# Reading the interface between a minibinder and a DUF4252 protein

The starting design is a 63-residue minibinder with three helices. It lies across a surface of helix, loop and strand on its target, a DUF4252 domain-containing protein from Cytophagaceae.

Target sequence: MKKSLLFTCLASSILSLHSCDFSKRIDTTAAVKEMKNRQVKRILPQDITNKADTWGQEIQAIIENPTNKLSLDSISKQFQISIQSGKAISLKQRNKDQKIQEVLAALDYSQSIKQEVPPSIQKNTAGDSLYYIFINKKQDVILLGFSKSQIVMNIDKPLIK

Starting design: GPSRRERRRERRRARRAAQALGRNYLELGPEQAAARMRQLVEKNPGIPEEFHKTLRELERRAA

A model of the two together, with the target as the first chain:
Amino acid sequence: MKKSLLFTCLASSILSLHSCDFSKRIDTTAAVKEMKNRQVKRILPQDITNKADTWGQEIQAIIENPTNKLSLDSISKQFQISIQSGKAISLKQRNKDQKIQEVLAALDYSQSIKQEVPPSIQKNTAGDSLYYIFINKKQDVILLGFSKSQIVMNIDKPLIK
Amino acid sequence: GPSRRERRRERRRARRAAQALGRNYLELGPEQAAARMRQLVEKNPGIPEEFHKTLRELERRAA
């Protein structure tokens, strides 16, 4: 169960435990493995994308919950994310990034032939932002924007507390 | 009905859209990309063949 071990190691590893690590070098393979887990936090590009997808799904569930009273502005402020909404063509005018425009053009096409389109993730060209993109019941496109740094700094934390 | 030129233009639009969504879904990795494109294709009977071609490519990557 790697997730349980990762949780424990990450919770204990952050700042002030370095003085304990040198004594474990005398021990066997288990000590070496623990030191490696504490010394290197490897965040793969896929981990970042998966986190953006998870956060996006959670925010979408809030937005689409029939009992939700929060506006998009309130959600944007509460979770420190950007939110854009509108028709695909309007959002293309607001987003100059070519990758975002390509996705929006594809969504515009899909809506023109009345496709139900699953949510998606798109990194911008610079790779410093990720967008969770879905279409609501009113056929508006919703773009939830996350900065890559925001995701990396919170990779082990839930969005909803 | 639509002319040959209109049908070719529509196939190009479908191909561009399918390819753009396929590249976009690949941000989630090949397994999730195949799953998302499969959901799209299965929920939309009569979707242009270009989406089926993209799904097969994603499934090959996920294999």

In the binder's first helix, Glu10, Arg13, Ala14 and Ala17 gather around target Tyr109, while Asn24, Tyr25, Glu27 and Leu28 meet the target's loop and strand from Pro118 to Lys123. The second helix covers target Val117 and Pro118, and the third brings Phe51 to target Tyr109. Binder Arg23 and Arg36 form salt bridges with target Glu102 and Asp53, respectively.

Every structure and outcome here is a computed prediction, untested by experiment.

## F51Y

Q: Is the F51Y design worth synthesizing if the goal is tighter binding?

A: Likely yes, since predicted binding improves. Binder Tyr51 rests on target Tyr109 as phenylalanine did and adds a hydrogen bond to target Ser110. The benefit probably comes from keeping the ring while giving it a polar tip. F51Y is carried forward.

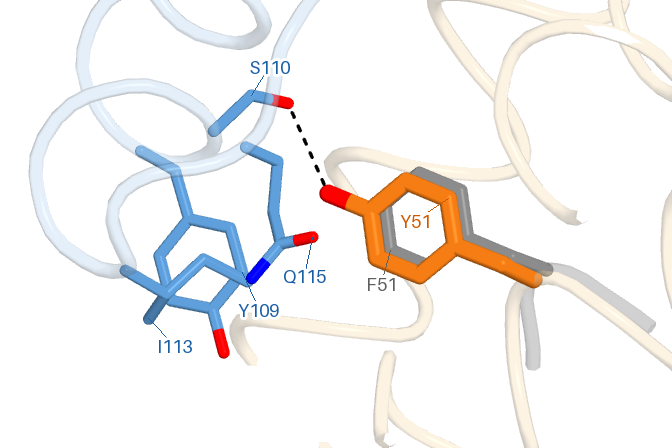
F51Y beside target Tyr109 and Ser110, with the old side chain gray, the new one orange and target residues blue. The close-ups each come from a single predicted structure, whose polar contacts are dashed; only those that persist from model to model count as bonds in the text.

## A17F/R36V/Q39F

Q: Does A17F/R36V/Q39F make a stronger or weaker binder than the best design so far?

A: Much weaker, by prediction, and with no reliable bound structure. Binder Ala17 sat against target Ala106 and Tyr109, where a ring may not fit, and binder Gln39 lay on target Pro118. Valine also cannot reproduce binder Arg36's salt bridge to target Asp53 or its hydrogen bond to the Pro119 backbone. Any of these changes could be responsible.

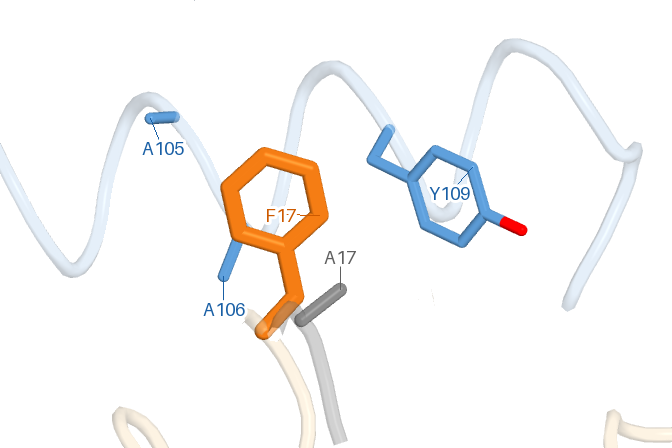
A17F beside target Ala105, Ala106 and Tyr109.

## A14V/G29Y/P48Y

Q: Does A14V/G29Y/P48Y weaken the interaction with the target?

A: Yes, the modelled interaction weakens greatly. Binder Val14 still meets target Tyr109. In the binder's loops, Tyr29 hydrogen-bonds to target Asp47 and Asn50, and Tyr48 to target Ser110. But the binder shifts, and its Asn24 and Glu27 lose hydrogen bonds to target Ser120 and Gln122, respectively. The new contacts apparently do not repay the disturbed hold on the strand.

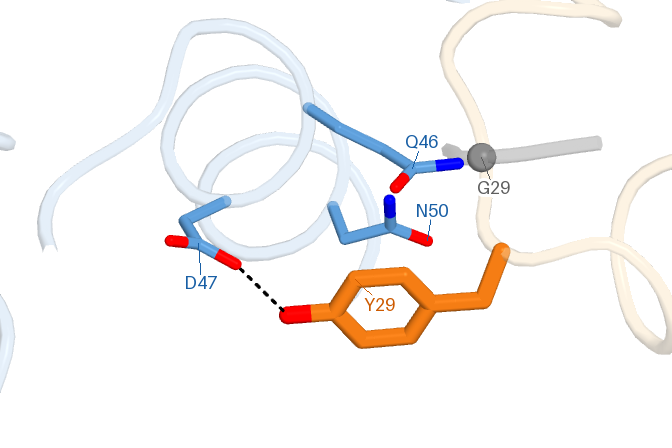
G29Y near target Gln46, Asp47 and Asn50, with the old binder laid onto the new pose.

## A14I/N44Q

Q: Good or bad for binding: A14I/N44Q?

A: Good, according to the prediction. Binder Ile14 touches target Tyr109, as alanine did. In the binder's loop, the longer Gln44 trades a hydrogen bond to the target's Glu116 backbone for one to Gln115. Binder Tyr25, Arg36 and Leu40 gain packing against that target loop, although binder Glu10 lets go of target Tyr109. This comparison cannot separate the mutations, and both are kept.

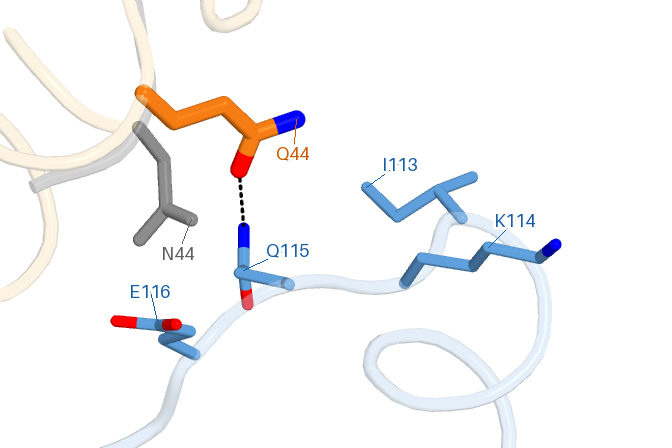
N44Q beside the target stretch from Ile113 to Glu116.

## A17F/Y25M/E27H

Q: Does A17F/Y25M/E27H leave binding better or worse than in the best design so far?

A: Far worse in the prediction, which cannot place the binder with confidence. Methionine lacks the hydroxyl that linked binder Tyr25 to the target's Pro118 backbone, and histidine replaces binder Glu27, a hydrogen-bond partner of target Gln122. Binder Phe17 may again crowd the target helix, but no single cause can be picked out.

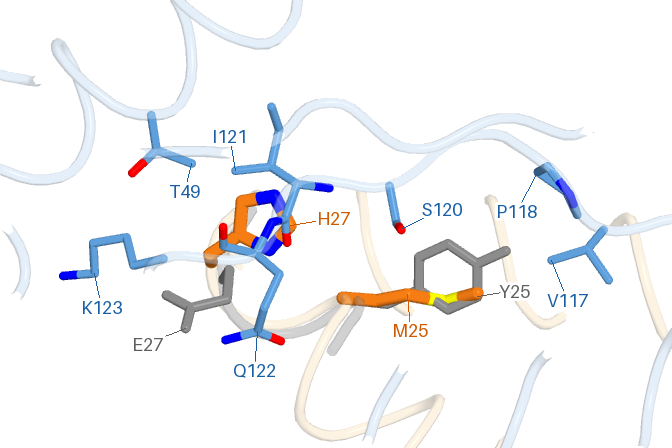
E27H and Y25M near target Pro118, Ser120 and Gln122, with the variant laid onto the earlier design's pose.

## Q44N

Q: How does Q44N alter the way the binder recognises the target?

A: Predicted recognition worsens. Binder Asn44 returns to the target's Glu116 backbone and gives up the hydrogen bond to Gln115. Binder Tyr25 and Leu40 also lose their packing on target Pro118 and Gln115, respectively. Because binder Ile14 stays, this reversal shows that glutamine itself helps, perhaps because its extra reach lets neighbouring residues settle against the target loop. Binder Gln44 is retained.

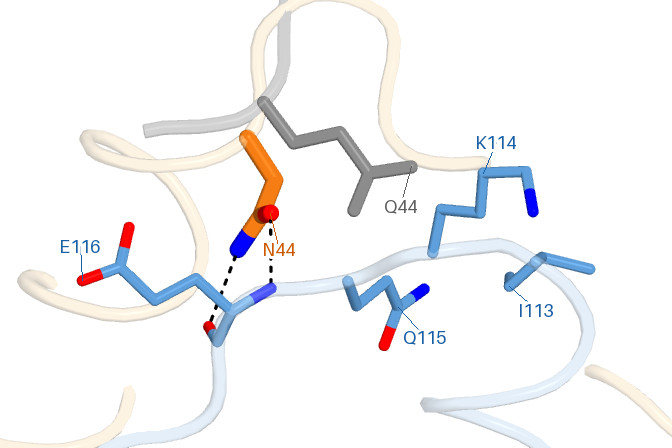
Q44N beside target Gln115 and Glu116.

## I14A/N24W/Q39E

Q: For tighter binding, is I14A/N24W/Q39E worth making?

A: Yes, probably, as it is expected to bind better. Binder Trp24 gives up asparagine's hydrogen bonds to target Ser120 and Gln122 but keeps the one to the Ile121 backbone. Its broad ring spreads over target Val103, Leu107, Val117, Pro119, Ser120, Gln122 and Ile133. Binder Ala14 still meets target Tyr109, and binder Glu39 rests on target Pro118, which glutamine only grazed.

Filling a largely hydrophobic hollow between helix and strand is the likeliest explanation, though the tryptophan is not tested alone. All three mutations are carried forward.

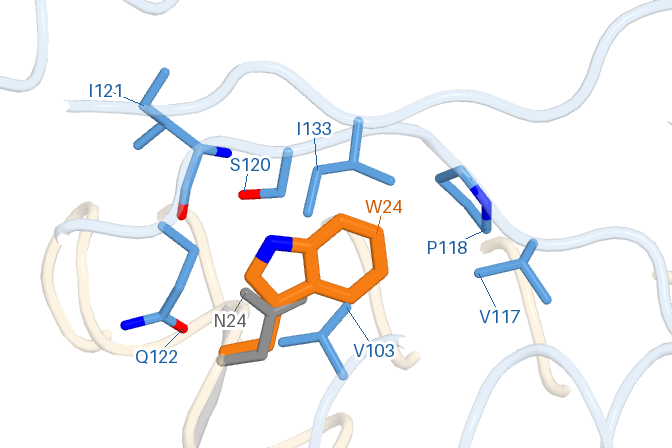
N24W among target Val103, Val117, Ser120, Ile121, Gln122 and Ile133.

## A17V/E27Y

Q: Is the A17V/E27Y design stronger or weaker than the best design so far?

A: It is predicted to be much weaker, and its placement is uncertain. Branched valine may be too wide where binder Ala17 met target Ala106 and Tyr109. Equally, a bulky neutral ring may be a poor substitute for binder Glu27 beside target Gln122 and Lys123.

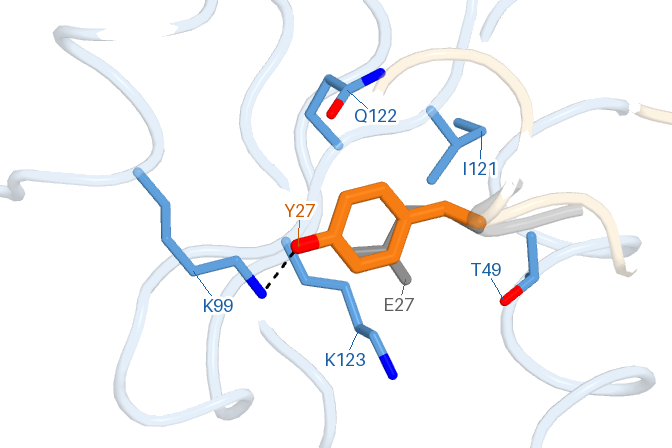
E27Y near target Lys99, Gln122 and Lys123.

## A20K/W24Y/Y25L

Q: Does A20K/W24Y/Y25L loosen the binder's hold?

A: Yes, the computed interaction weakens. Binder Tyr24 no longer reaches target Val103, Pro119 or Ile133 and loses the hydrogen bond to the Ile121 backbone. Binder Leu25 touches target Pro118 without bonding to its backbone, and binder Lys20 finds no lasting partner. Binder Glu10 and Arg13 also leave target Tyr109. The smaller side chains at 24 and 25 plausibly fit this surface less well.

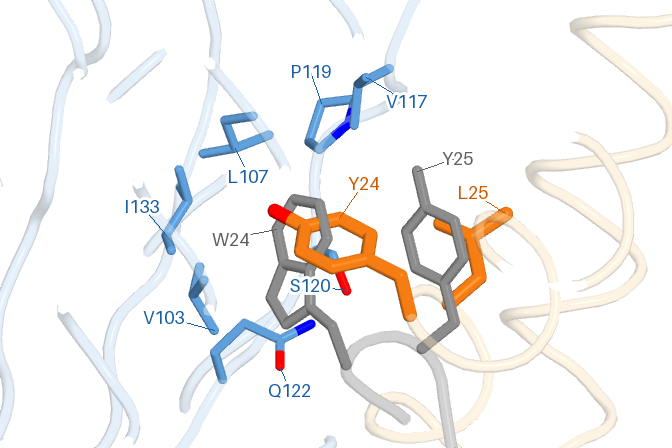
W24Y and Y25L with target Val103, Leu107, Val117, Ser120 and Ile133.

## E27R

Q: Is E27R good or bad for binding?

A: Bad, the prediction says. Binder Arg27 keeps a hydrogen bond to target Gln122 and adds contacts with target Gln46, Thr49 and Ile121. However, it brings positive charge close to target Lys99 and Lys123, and binder Trp24 loses touch with target Val117. Repulsion probably outweighs the added contacts.

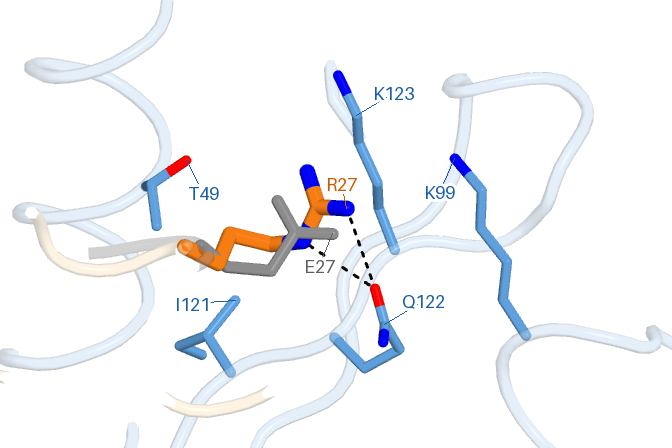
E27R with target Thr49, Lys99, Ile121, Gln122 and Lys123.

## Y25F/Y51S

Q: Does the binder fare better or worse with Y25F/Y51S?

A: Far worse in predicted binding, with no dependable arrangement on the target. Y25F removes the hydroxyl that bonded to the target's Pro118 backbone, while Y51S removes the ring that lay against target Tyr109 and Gln115. Either loss, or both, could account for the drop.

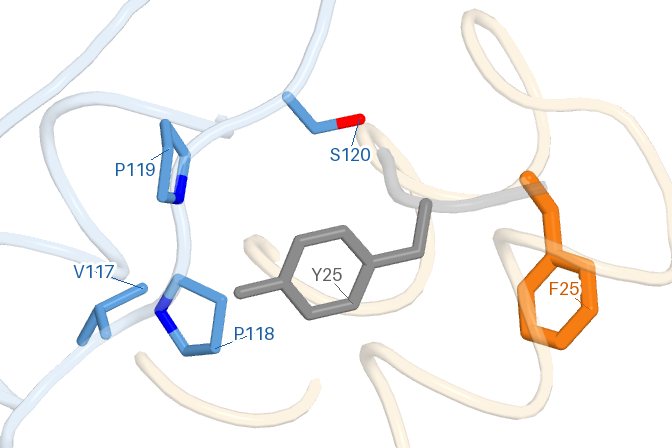
Y25F near target Pro118 and Ser120, with the variant laid onto the earlier design's pose.

## E39D

Q: What does E39D do to recognition of the target?

A: Modelled recognition is essentially unchanged. In the binder's second helix, the shorter Asp39 keeps both the negative charge and the contact with target Pro118, so the acid's length seems to matter little. The best design so far keeps Glu39.

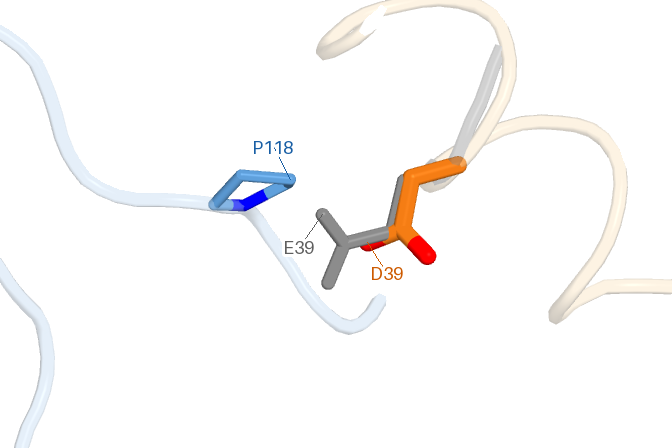
E39D beside target Pro118.

## A20R/Q44A

Q: Would A20R/Q44A be worth synthesizing for a tighter complex?

A: No, it is expected to bind far worse, and no trustworthy complex emerges. Alanine cannot replace binder Gln44's hydrogen bond, now to the target's Ile113 backbone, and offers less surface to target Gln115. Meanwhile, a long arginine may be hard to accommodate where binder Ala20 just brushed target Glu102 and Ala106. The two effects cannot be separated.

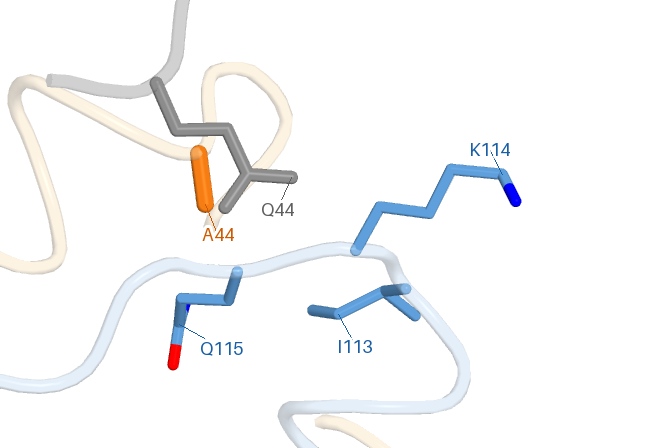
Q44A near target Ile113, Lys114 and Gln115, with the variant laid onto the earlier design's pose.

## I47S

Q: Does I47S give a stronger or weaker binder?

A: Neither; it is predicted to be about level with the best design so far. Binder Ile47, in a loop, hardly reached target Gln115, whereas serine hydrogen-bonds to it. Binder Glu27 gains a salt bridge to target Lys123 and binder Tyr51 a hydrogen bond to target Ser110, but binder Gln44 loses its bond to target Ile113, and Tyr51 leaves Gln115. Gains and losses may cancel, and the mutation is not kept.

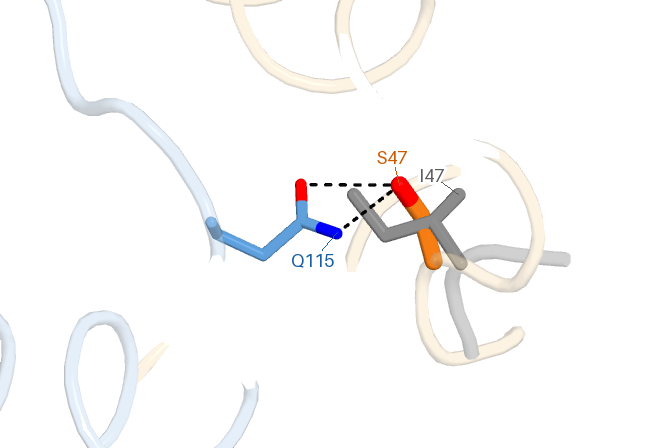
I47S beside target Gln115.

## Y51M

Q: Does Y51M weaken the interaction?

A: Yes, severely in the prediction, which no longer settles on a position for the binder. Binder Tyr51 lay against target Tyr109 and Gln115. Methionine is hydrophobic but flexible and has no flat ring, so this lone mutation suggests that the site needs an aromatic shape.

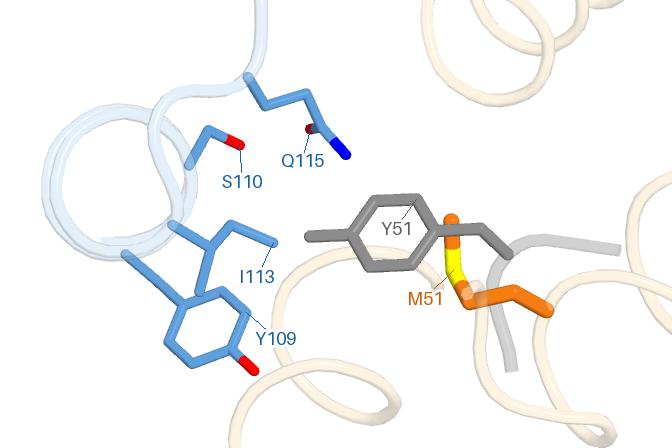
Y51M near target Tyr109, Ser110 and Gln115, with the variant laid onto the earlier design's pose.

## R13K/L40M

Q: Good or bad for binding: R13K/L40M?

A: Neither, as computed binding is about the same. Binder Lys13 stays on target Tyr109, and binder Met40 covers target Gln115, Val117 and Pro118 as leucine did. Both swaps preserve the side chain's character, which may explain the tolerance. Binder Tyr51 regains its hydrogen bond to target Ser110 without evident benefit. Neither mutation is adopted.

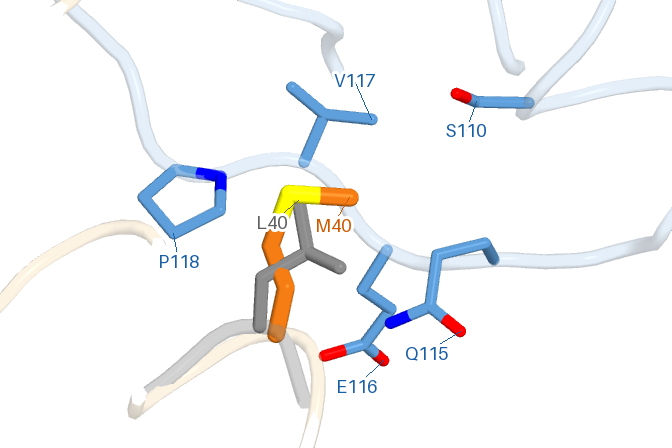
L40M beside target Gln115, Val117 and Pro118.

## W24N/Y51F

Q: Does W24N/Y51F bind better or worse than the best design so far?

A: Worse, by prediction. Binder Asn24 recovers its hydrogen bonds to target Ser120 and Gln122 but, of tryptophan's packing partners, retains only target Val103. Binder Phe51 keeps target Tyr109 and loses Gln115. The result agrees with the earlier gains, though it does not divide the loss between the two reversals.

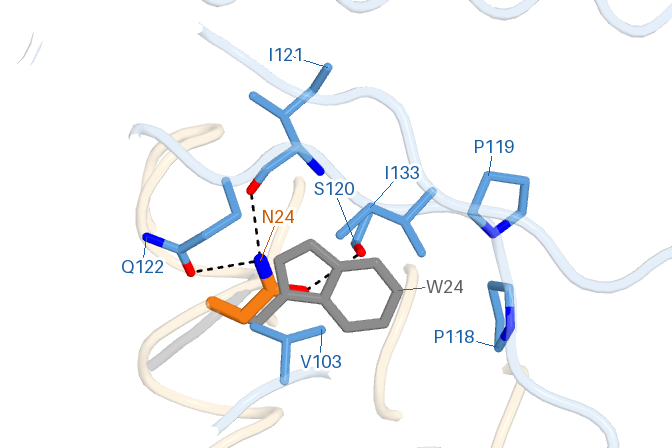
W24N with target Val103, Ser120, Gln122 and Ile133.

## What this target wants from a binder

The best design overall comes from the I14A/N24W/Q39E step. It differs from the start by N24W/Q39E/N44Q/F51Y and is predicted to bind far better, with a confidently modelled interface.

Final design: GPSRRERRRERRRARRAAQALGRWYLELGPEQAAARMRELVEKQPGIPEEYHKTLRELERRAA

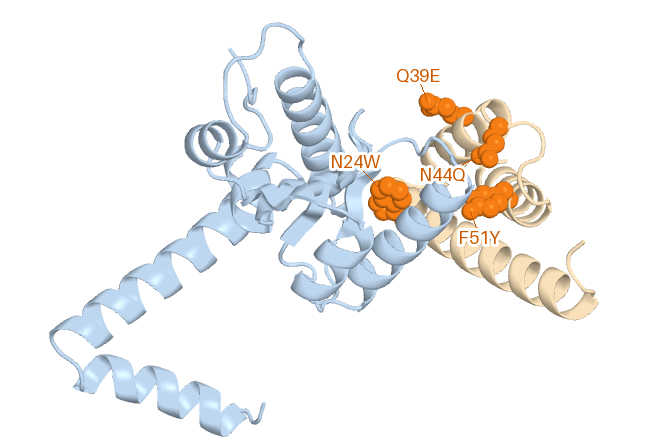
The whole final complex, with the target pale blue, the binder pale orange and side chains that differ from the start as orange spheres.

The predictions favor aromatic anchors on the binder. Trp24 fills the hollow lined by target Val103, Leu107, Val117 and Ile133, Tyr25 bonds to the target's Pro118 backbone, and Tyr51 lies against target Tyr109. The evidence is most direct at position 51, since 24 and 25 change only alongside other mutations.

Around these anchors, the predictions prefer glutamine to asparagine at binder position 44, beside target Gln115, and glutamate to arginine at 27, near the target's lysines. Binder Arg23, Arg36 and Lys43 pair with target Glu102, Asp53 and Glu116, respectively, though none is tested alone. Binder positions 13, 39 and 40 tolerate similar side chains, and 47 accepts serine.

The predictions also favor keeping alanine at binder positions 17 and 20, since every design that enlarges them fares worse, always with other mutations present. They argue against positive charge at 27, against losing the ring at 51, and against adding contacts at the edge of the interface at the expense of the hold on the target's strand.